Researcher: The target is L-threonylcarbamoyladenylate synthase from a Flavobacteriaceae bacterium, possibly just one domain of it.

Target sequence: MEKIINEVENALSVLKSGGIILYPTDTIWGIGCDATNDDAILRINRLKDRDTSEPMLSLINNSKMLDKYLHVKPAFINNVLKEISNPTTIIYSNPKNISKLLISKENTVAFRIVKDNFCSRLISRIQKPIVSTSANMHDKKYPINFKEIDERILKGVDYIVNLPNKSISNLPSTIIKVNKKGEITKLR

Starting binder sequence: SMTEDELPQEAYHLFHVVKGAIKDEKKKEELEEWFSREMKAAENKEDLKEIIKKLKEKLKAAQ

The two are predicted to dock like this:
């Protein structure tokens, strides 16, 4: 039986129970939960000793999911997405149907579309965005590999996905902001 | 052979699997204390392999 399918099923069960996972992403190791579960989101913030003033991003696996989570998709967003060559988080205006804890004071939400095997399958199974934040304590350097992950995180999650992180760069994603008119601002 | 990351990852993965299979809170606490001591004391790959072996045994006992 394929190991990825087994890990997706185990992670799915944990997420459906309101749990927190440590998992490989298309970038660095991430801590995640169901993006509609307020208690799980608060628990991640407490685990990281993280200030709640800057919301975490969420992973989705296709642009059609944006229809469920934005009141209006930005103009030309499919063209923007076609031009992306590296993992990119996009900040969108006027979100809906997602935890208010993930919405900024400017009424924005951050999504990254992932295509890696594990995350894409997991999102397809849960049919919801999955919160993603780097696997480091607040104000600490993000980890390059598993051994750099703080013991507090390793013990404090509910499940650790048993798959390698295959990200080539081991760098956080690029971040851009897009407004309703499709205008782009690079933030990172 | 496993890389430097694979053995600690396997150990922590199995720790959470065993912990999830245990219903008794006192037994969970004993597992947590045992695992913390063993991981702190581990110095090489062979120590990690032994911890993984014991976690697999504990999982069977919890099922």
């Amino acid at each position: 039986m394929e190991k990825i399918i087994n890990e997706v099923e185990n992670a799915l069960s944990v997420l459906k129970s309101g749990g927190i996972i440590l998992y490989p992403t298309d970038t660095i190791w991430g801590i995640g939960c169901d993006a509609t579960n307020d208690d799980a989101i608060l628990r991640i913030n407490r685990l990281k000793d993280r200030d709640t003033s800057e919301p975490m991003l969420s992973l989705i696996n296709n642009s059609k999911m944006l229809d469920k989570y934005l009141h209006v998709k930005p103009a030309f967003i499919n063209n923007v997405l076609k031009e992306i060559s590296n993992p990119t988080t996009i900040i969108y205006s006027n979100p809906k149907n997602i935890s208010k804890l993930l919405i900024s004071k400017e009424n924005t939400v951050a999504f990254r579309i992932v295509k890696d095997n594990f995350c894409s399958r997991l999102i397809s199974r849960i049919q919801k965005p999955i919160v993603s934040t780097s696997a480091n304590m607040h104000d600490k350097k993000y980890p390059i590999n598993f051994k750099e992950i703080d013991e507090r995180i390793l013990k404090g999650v509910d499940y650790i996905v048993n798959l390698p992180n295959k990200s080539i760069s081991n760098l956080p994603s690029t971040i851009i902001k897009v407004n309703k008119k499709g205008e782009i601002t690079k933030l990172r | 052979s496993m890389t430097e990351d694979e053995l600690p990852q396997e150990a922590y993965h199995l720790f959470h699997v065993v912990k999830g299979a245990i219903k008794d809170e006192k037994k969970k606490e004993e597992l947590e204390e045992w695992f913390s001591r063993e991981m702190k004391a581990a110095e090489n790959k062979e120590d990690l392999k032994e911890i993984i072996k014991k976690l697999k045994e504990k999982l069977k006992a919890a099922q």

Modeller: Nothing here is measured in a lab; structures and outcomes alike are computed predictions.

Researcher: How is binding affected by D5Q in the binder?

Modeller: Hardly at all, by prediction. Asp5, in the binder's first helix, rests against the target's Asn145 and Phe146. The longer, uncharged glutamine keeps only the Asn145 contact, at no evident cost. The starting design remains the baseline.

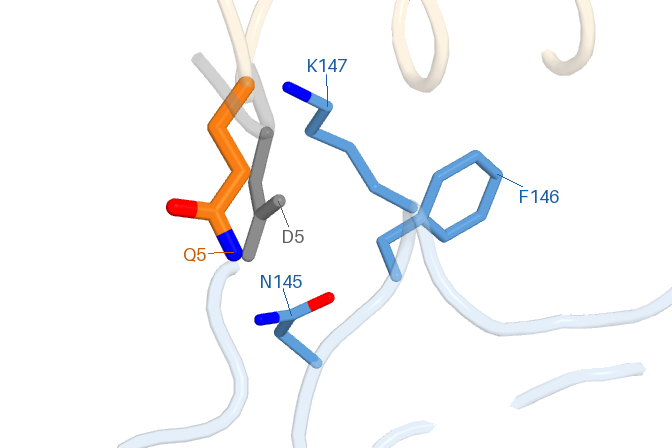
D5Q beside the target's Asn145, Phe146 and Lys147, with the old side chain in gray, the new one in orange and target residues in blue. Only one of the repeated predictions is pictured each time, with dashes for its possible hydrogen bonds; the text goes by what most predictions agree on, which may be fewer bonds.

Researcher: Does Q9H compromise recognition of the target?

Modeller: No, predicted recognition improves. Gln9, a turn further along, packs against the target's Trp29 and Phe146 and hydrogen-bonds to the backbone of Val161 and Leu163. Histidine gives up the Leu163 bond, keeps the rest and adds packing against Asn162. Elsewhere, the binder's Asp5 loses touch with the target's Asn145, and its Pro8 with Phe146. A flat ring that still hydrogen-bonds may suit this site between aromatic side chains and exposed backbone. Q9H joins the baseline.

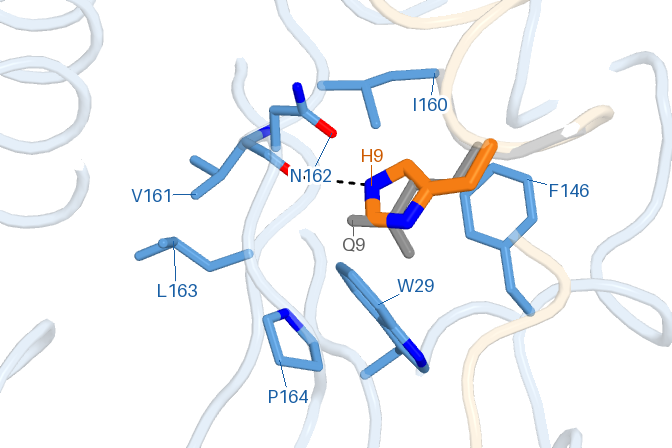
Q9H with the target's Trp29, Phe146 and the stretch from Ile160 to Pro164.

Researcher: Is P8I a favourable change for binding?

Modeller: Yes, it is predicted to be favourable. The binder's Pro8 only grazes the target's Phe146, whereas isoleucine packs against both Phe146 and Lys147. The binder's Asp5 also regains contact with Asn145 and Phe146 and forms a hydrogen bond to the Phe146 backbone. Isoleucine offers more hydrophobic surface, and removing proline may help the helix settle against the target. The baseline now carries Q9H and P8I.

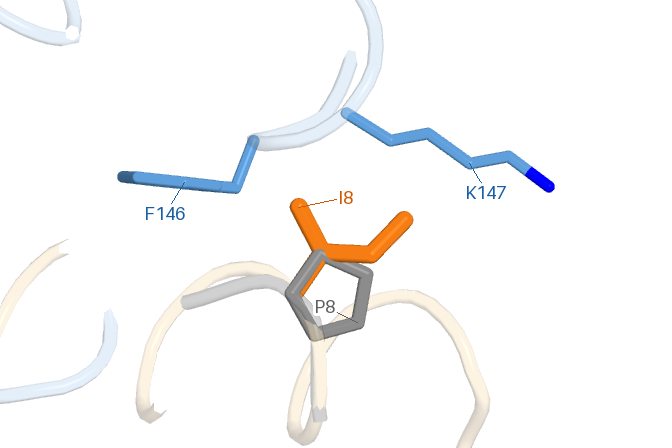
P8I next to the target's Phe146 and Lys147.

Researcher: Does binding survive E38D intact?

Modeller: Yes, modelled binding is intact. Position 38 is in the binder's second helix, and neither acid makes a lasting contact with the target. The binder's Ile8 slips off the target's Lys147 without apparent penalty. The baseline keeps Glu38.

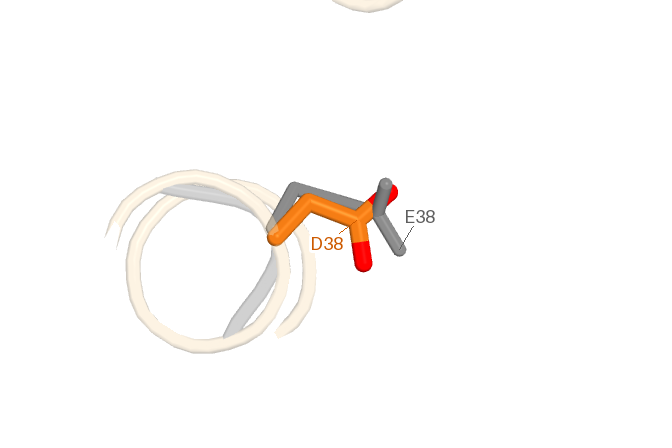
E38D, with no target residue close enough to be drawn.

Researcher: Does H13V weaken or strengthen binding?

Modeller: It is predicted to weaken it greatly. The binder's His13 lies along a target loop, packing against Tyr159 and Asn162 and hydrogen-bonding to the Ile160 backbone. Valine touches Ile160 and Asn162, but loses Tyr159 and has no polar group for that bond, which probably explains much of the drop. The binder's Glu10 also loses its hydrogen bond to Asn162, and its His16 loses contact with Tyr159. His13 stays.

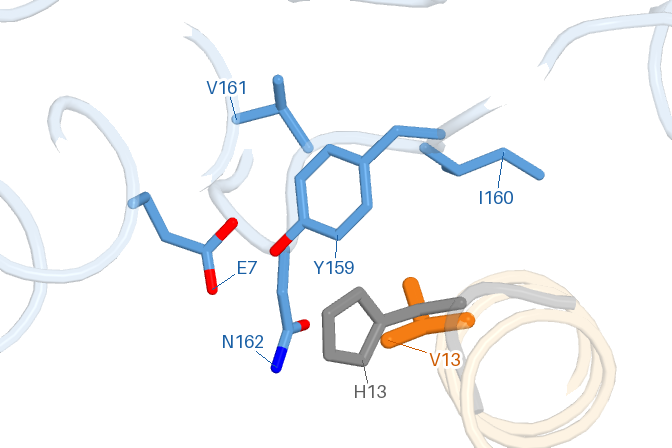
H13V against the target's loop from Tyr159 to Asn162.

Researcher: How does Y12Q affect binding?

Modeller: Very negatively, in the prediction. The binder's Tyr12 spans a hydrophobic patch formed by the target's Phe146, Leu154 and Ile160. Glutamine reaches only the first two, and its polar amide is presumably a poor substitute for a broad ring there. The losses spread: the binder's Glu4 gives up its salt bridge to the target's Lys147, and the binder's His16 and Ser36 both let go of Lys155. Tyr12 is kept.

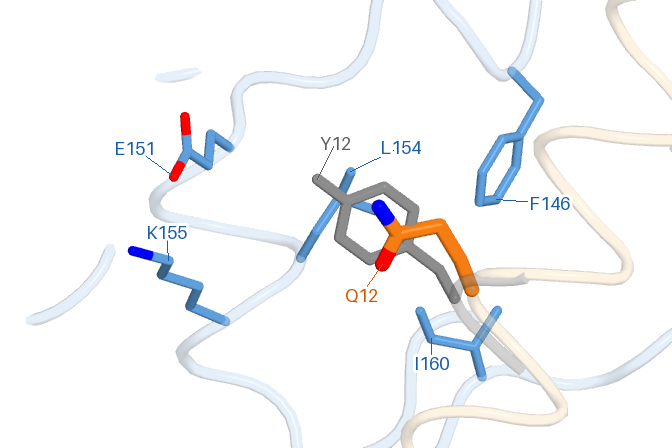
Y12Q among the target's Phe146, Leu154, Lys155 and Ile160.

Researcher: Does E4D compromise recognition?

Modeller: No, predicted recognition is essentially unaffected. The binder's Glu4 forms a salt bridge with the target's Lys147. Aspartate has the same charge but is one carbon shorter, and makes no stable contact. The bridge therefore seems to contribute little, as is common for charge pairs exposed to water. The baseline is unchanged.

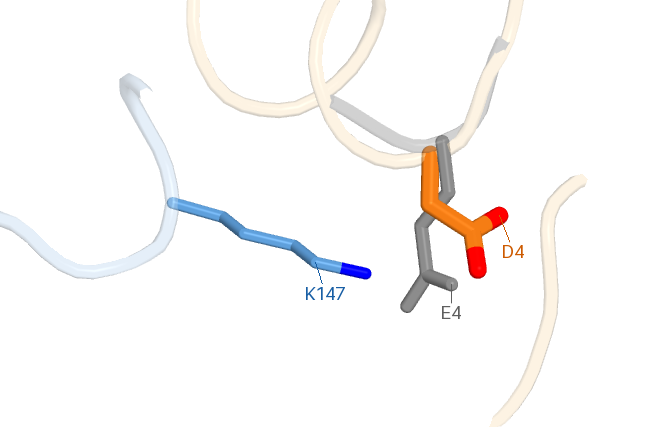
E4D near the target's Lys147.

Researcher: Would E10S be favourable for binding?

Modeller: It comes out neutral in the prediction. The binder's Glu10 hydrogen-bonds to the target's Asn162, while the much shorter serine has no persistent partner. The binder's Glu4 and Ile8 lose their contacts with the target's Lys147 too, so all three interactions look dispensable. With nothing gained, Glu10 stays.

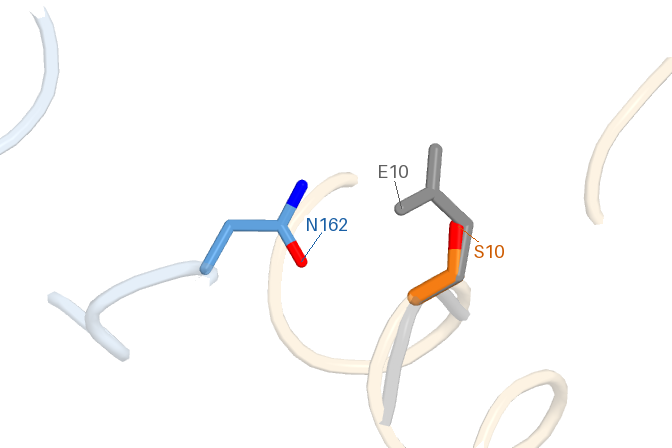
E10S near the target's Asn162.

Researcher: Does binding come through S36T intact?

Modeller: Yes, it is expected to be about the same. Ser36, in the binder's second helix, hydrogen-bonds to the target's Lys155. Threonine also has a hydroxyl and keeps the bond, and its extra methyl group adds no contact. The baseline retains serine.

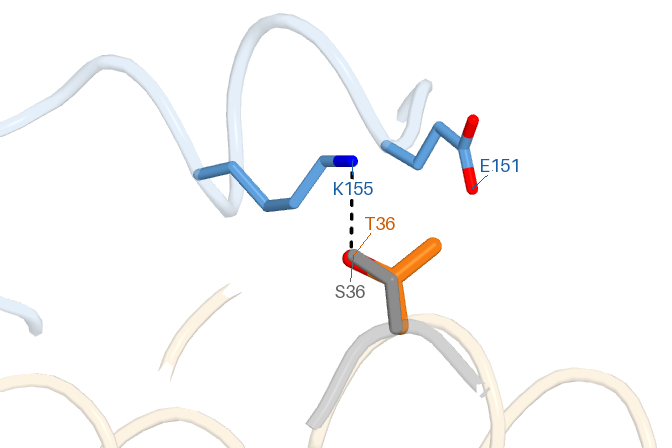
S36T beside the target's Glu151 and Lys155.

Researcher: Does Y12L weaken or strengthen binding?

Modeller: It sharply weakens predicted binding. Of the three target residues under the binder's Tyr12, leucine holds only Leu154, losing Phe146 and Ile160. The binder's Asp5 also comes off the target's Lys147. Taken with the glutamine result, this suggests that hydrophobicity alone is not enough, and that the patch needs the reach and flat face of a large ring. Tyr12 remains.

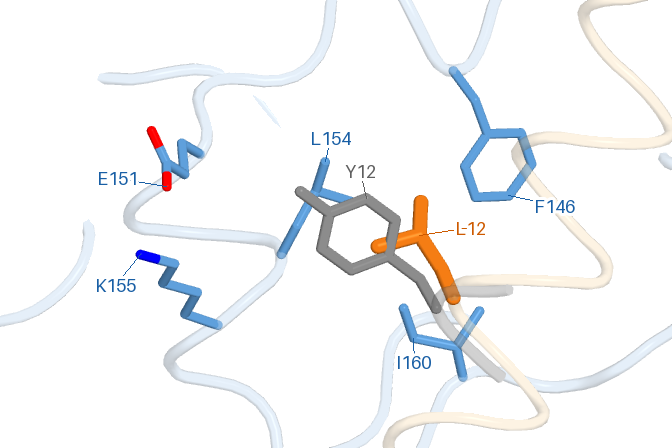
Y12L with the target's Phe146, Leu154 and Ile160.

Researcher: How is binding affected by H13Y?

Modeller: Negatively, according to the prediction, though less so than with valine. Like the binder's His13, tyrosine packs against the target's Tyr159 and Asn162, but it makes no hydrogen bond to the Ile160 backbone. An aromatic ring appears to do part of the job, with the rest depending on a well-placed ring nitrogen. The baseline keeps histidine.

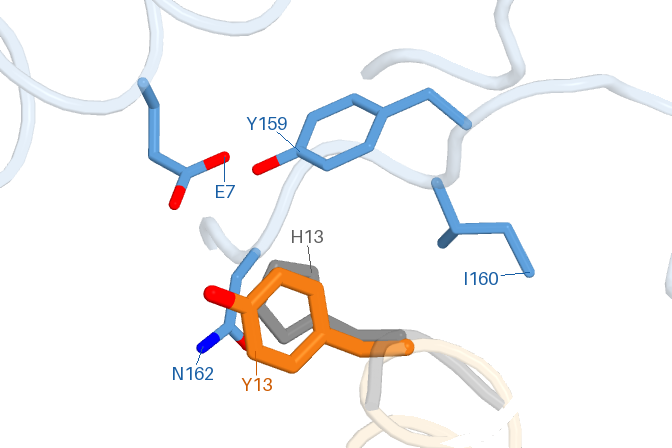
H13Y alongside the target's Tyr159, Ile160 and Asn162.

Researcher: Does D5Y compromise recognition of the target?

Modeller: Yes, predicted recognition is badly compromised. In the current baseline, the binder's Asp5 packs against the target's Asn145, Phe146 and Lys147, and hydrogen-bonds to the backbone of the last two. Tyrosine touches only Asn145 and Lys147 and makes neither bond. The binder's Ile8 also loses Lys147, and its Tyr12 loses Phe146. A compact carboxylate is well suited to accepting hydrogen bonds from backbone amides, and a bulky ring probably cannot sit the same way. Asp5 stays.

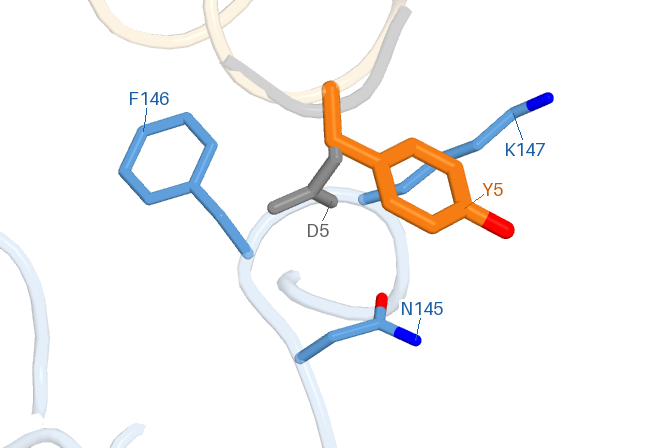
D5Y at the target's Asn145, Phe146 and Lys147.

Researcher: Is I8V a favourable change?

Modeller: It is modelled as neither favourable nor harmful. Valine is one carbon smaller than the binder's Ile8, yet still packs against the target's Phe146 and Lys147. Either branched hydrophobic side chain seems sufficient. The baseline keeps isoleucine.

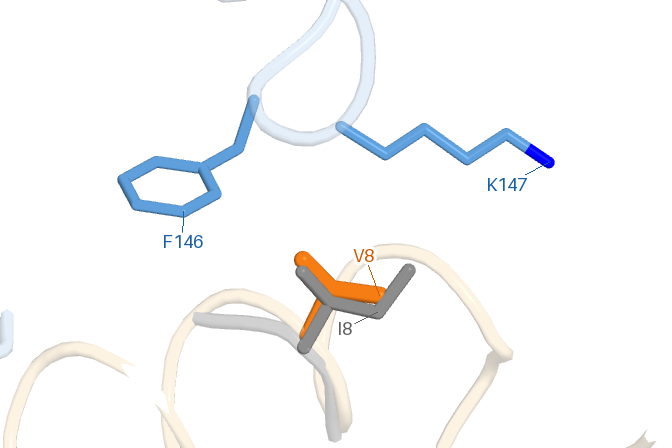
I8V against the target's Phe146 and Lys147.

Researcher: Does binding survive D5L intact?

Modeller: No, predicted binding falls steeply. Leucine is much closer in shape to the binder's Asp5 than tyrosine is, but the pattern repeats: it touches the target's Asn145 and Lys147, and loses Phe146 and both backbone hydrogen bonds. That points to the missing polar group more than to bulk. D5Q may have been harmless because it was made in the starting design, where Asp5 lacks those bonds. Aspartate is retained.

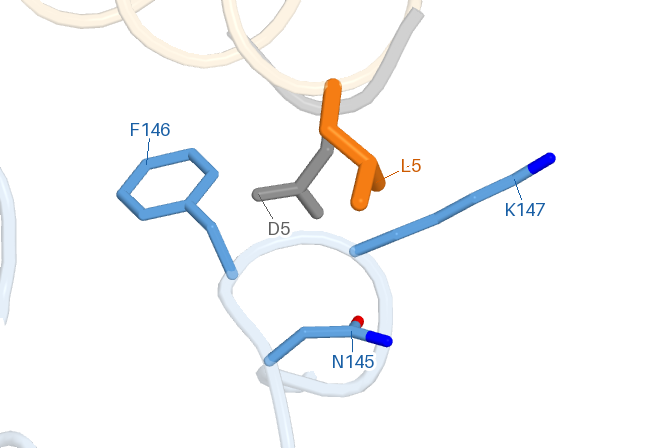
D5L beside the target's Asn145, Phe146 and Lys147.

Researcher: Does H13R weaken or strengthen binding?

Modeller: It weakens modelled binding by a wide margin. Arginine at binder position 13 touches only the target's Asn162, losing the Tyr159 packing and the Ile160 backbone bond. Nearby binder residues suffer as well: Glu10 loses its bond to the target's Asn162, Tyr12 its packing on Ile160, and His16 its bond to the Val157 backbone. Arginine can donate hydrogen bonds, but is probably too long and flexible to stand in for a compact ring. His13 is kept.

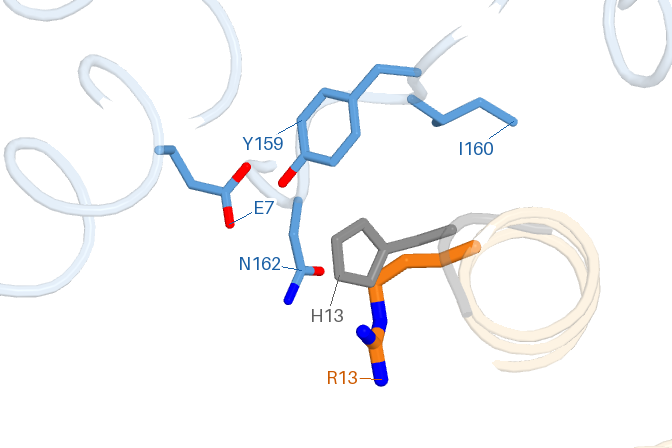
H13R with the target's Tyr159, Ile160 and Asn162.

Researcher: What does H9F do to binding?

Modeller: The predicted effect is strongly negative. Phenylalanine keeps the packing that the binder's His9 makes with the target's Trp29, Phe146 and Asn162, and adds Ile160 and Pro164, but it cannot hydrogen-bond to the Val161 backbone. Elsewhere, the binder's Glu4 loses its salt bridge to Lys147, and its Asp5 loses both Asn145 and the Phe146 backbone bond. The added packing apparently cannot repay those losses. The baseline keeps His9.

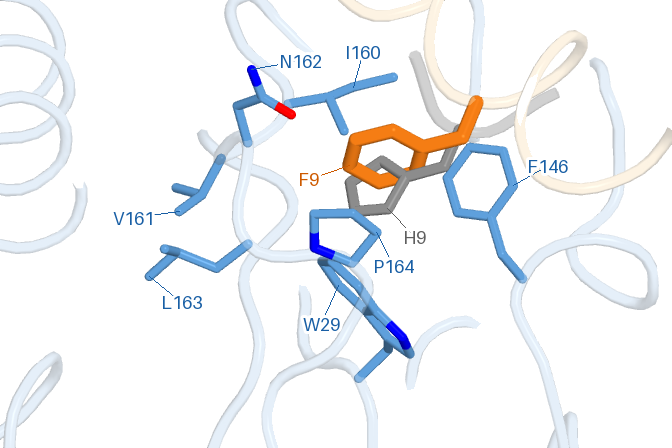
H9F among the target's Trp29, Phe146, Ile160, Val161, Asn162 and Pro164.

Researcher: Does H9S compromise recognition?

Modeller: Yes, severely, by prediction. Serine at binder position 9 touches only the target's Phe146, losing Trp29, Asn162 and the Val161 backbone bond, and the binder's Asp5 comes away from Lys147. Serine is polar but probably too short. Glutamine and histidine, which both fare better here, combine reach with hydrogen bonding. His9 stays.

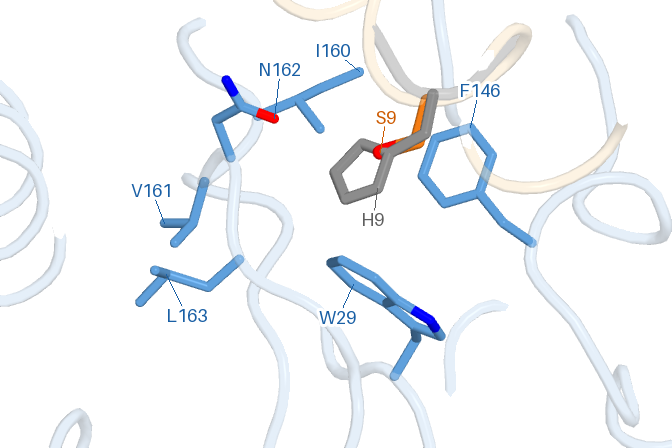
H9S with the target's Trp29, Phe146, Val161 and Asn162.

Researcher: Which design is best overall?

Modeller: The one carrying Q9H and P8I. It is predicted to bind better than the starting design, and its interface is modelled with confidence.

Final binder sequence: SMTEDELIHEAYHLFHVVKGAIKDEKKKEELEEWFSREMKAAENKEDLKEIIKKLKEKLKAAQ

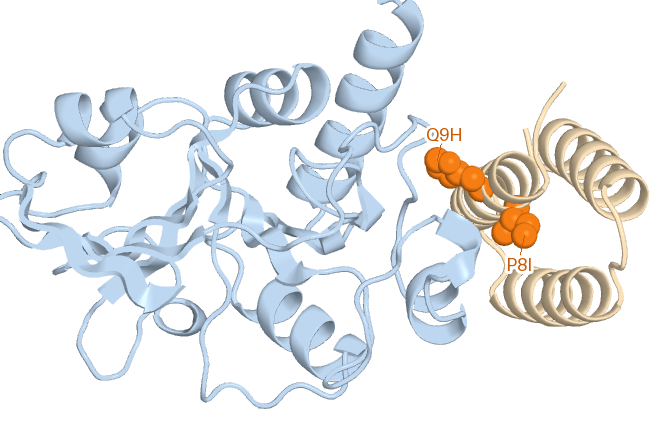
The final complex, with the target in pale blue, the binder in pale orange and the side chains changed by P8I and Q9H as orange spheres.

Researcher: What does this target want from a binder?

Modeller: The predictions favour a helix that covers the target's hydrophobic patch around Phe146 while hydrogen-bonding to the backbone on either side. Binder positions 5, 9, 12 and 13 carry that interface. They favour aspartate at 5 for the backbone of the target's Phe146 and Lys147, histidine at 9 for Trp29 and the Val161 backbone, tyrosine at 12 across Phe146, Leu154 and Ile160, and histidine at 13 for Tyr159 and the Ile160 backbone. Position 8 does well with isoleucine or valine in place of proline. The binder's His16 lies along the target from Leu154 to Ile160, but no mutation tests its importance. Binder positions 4, 10, 36 and 38 tolerate the substitutions tried.

The predictions argue against a smaller, non-aromatic side chain at 12, and against giving up a backbone hydrogen bond at 5, 9 or 13 for hydrophobic packing. Polarity alone does not appear sufficient either, as serine at 9 and arginine at 13 suggest: the side chain also needs the length and shape to reach its partner.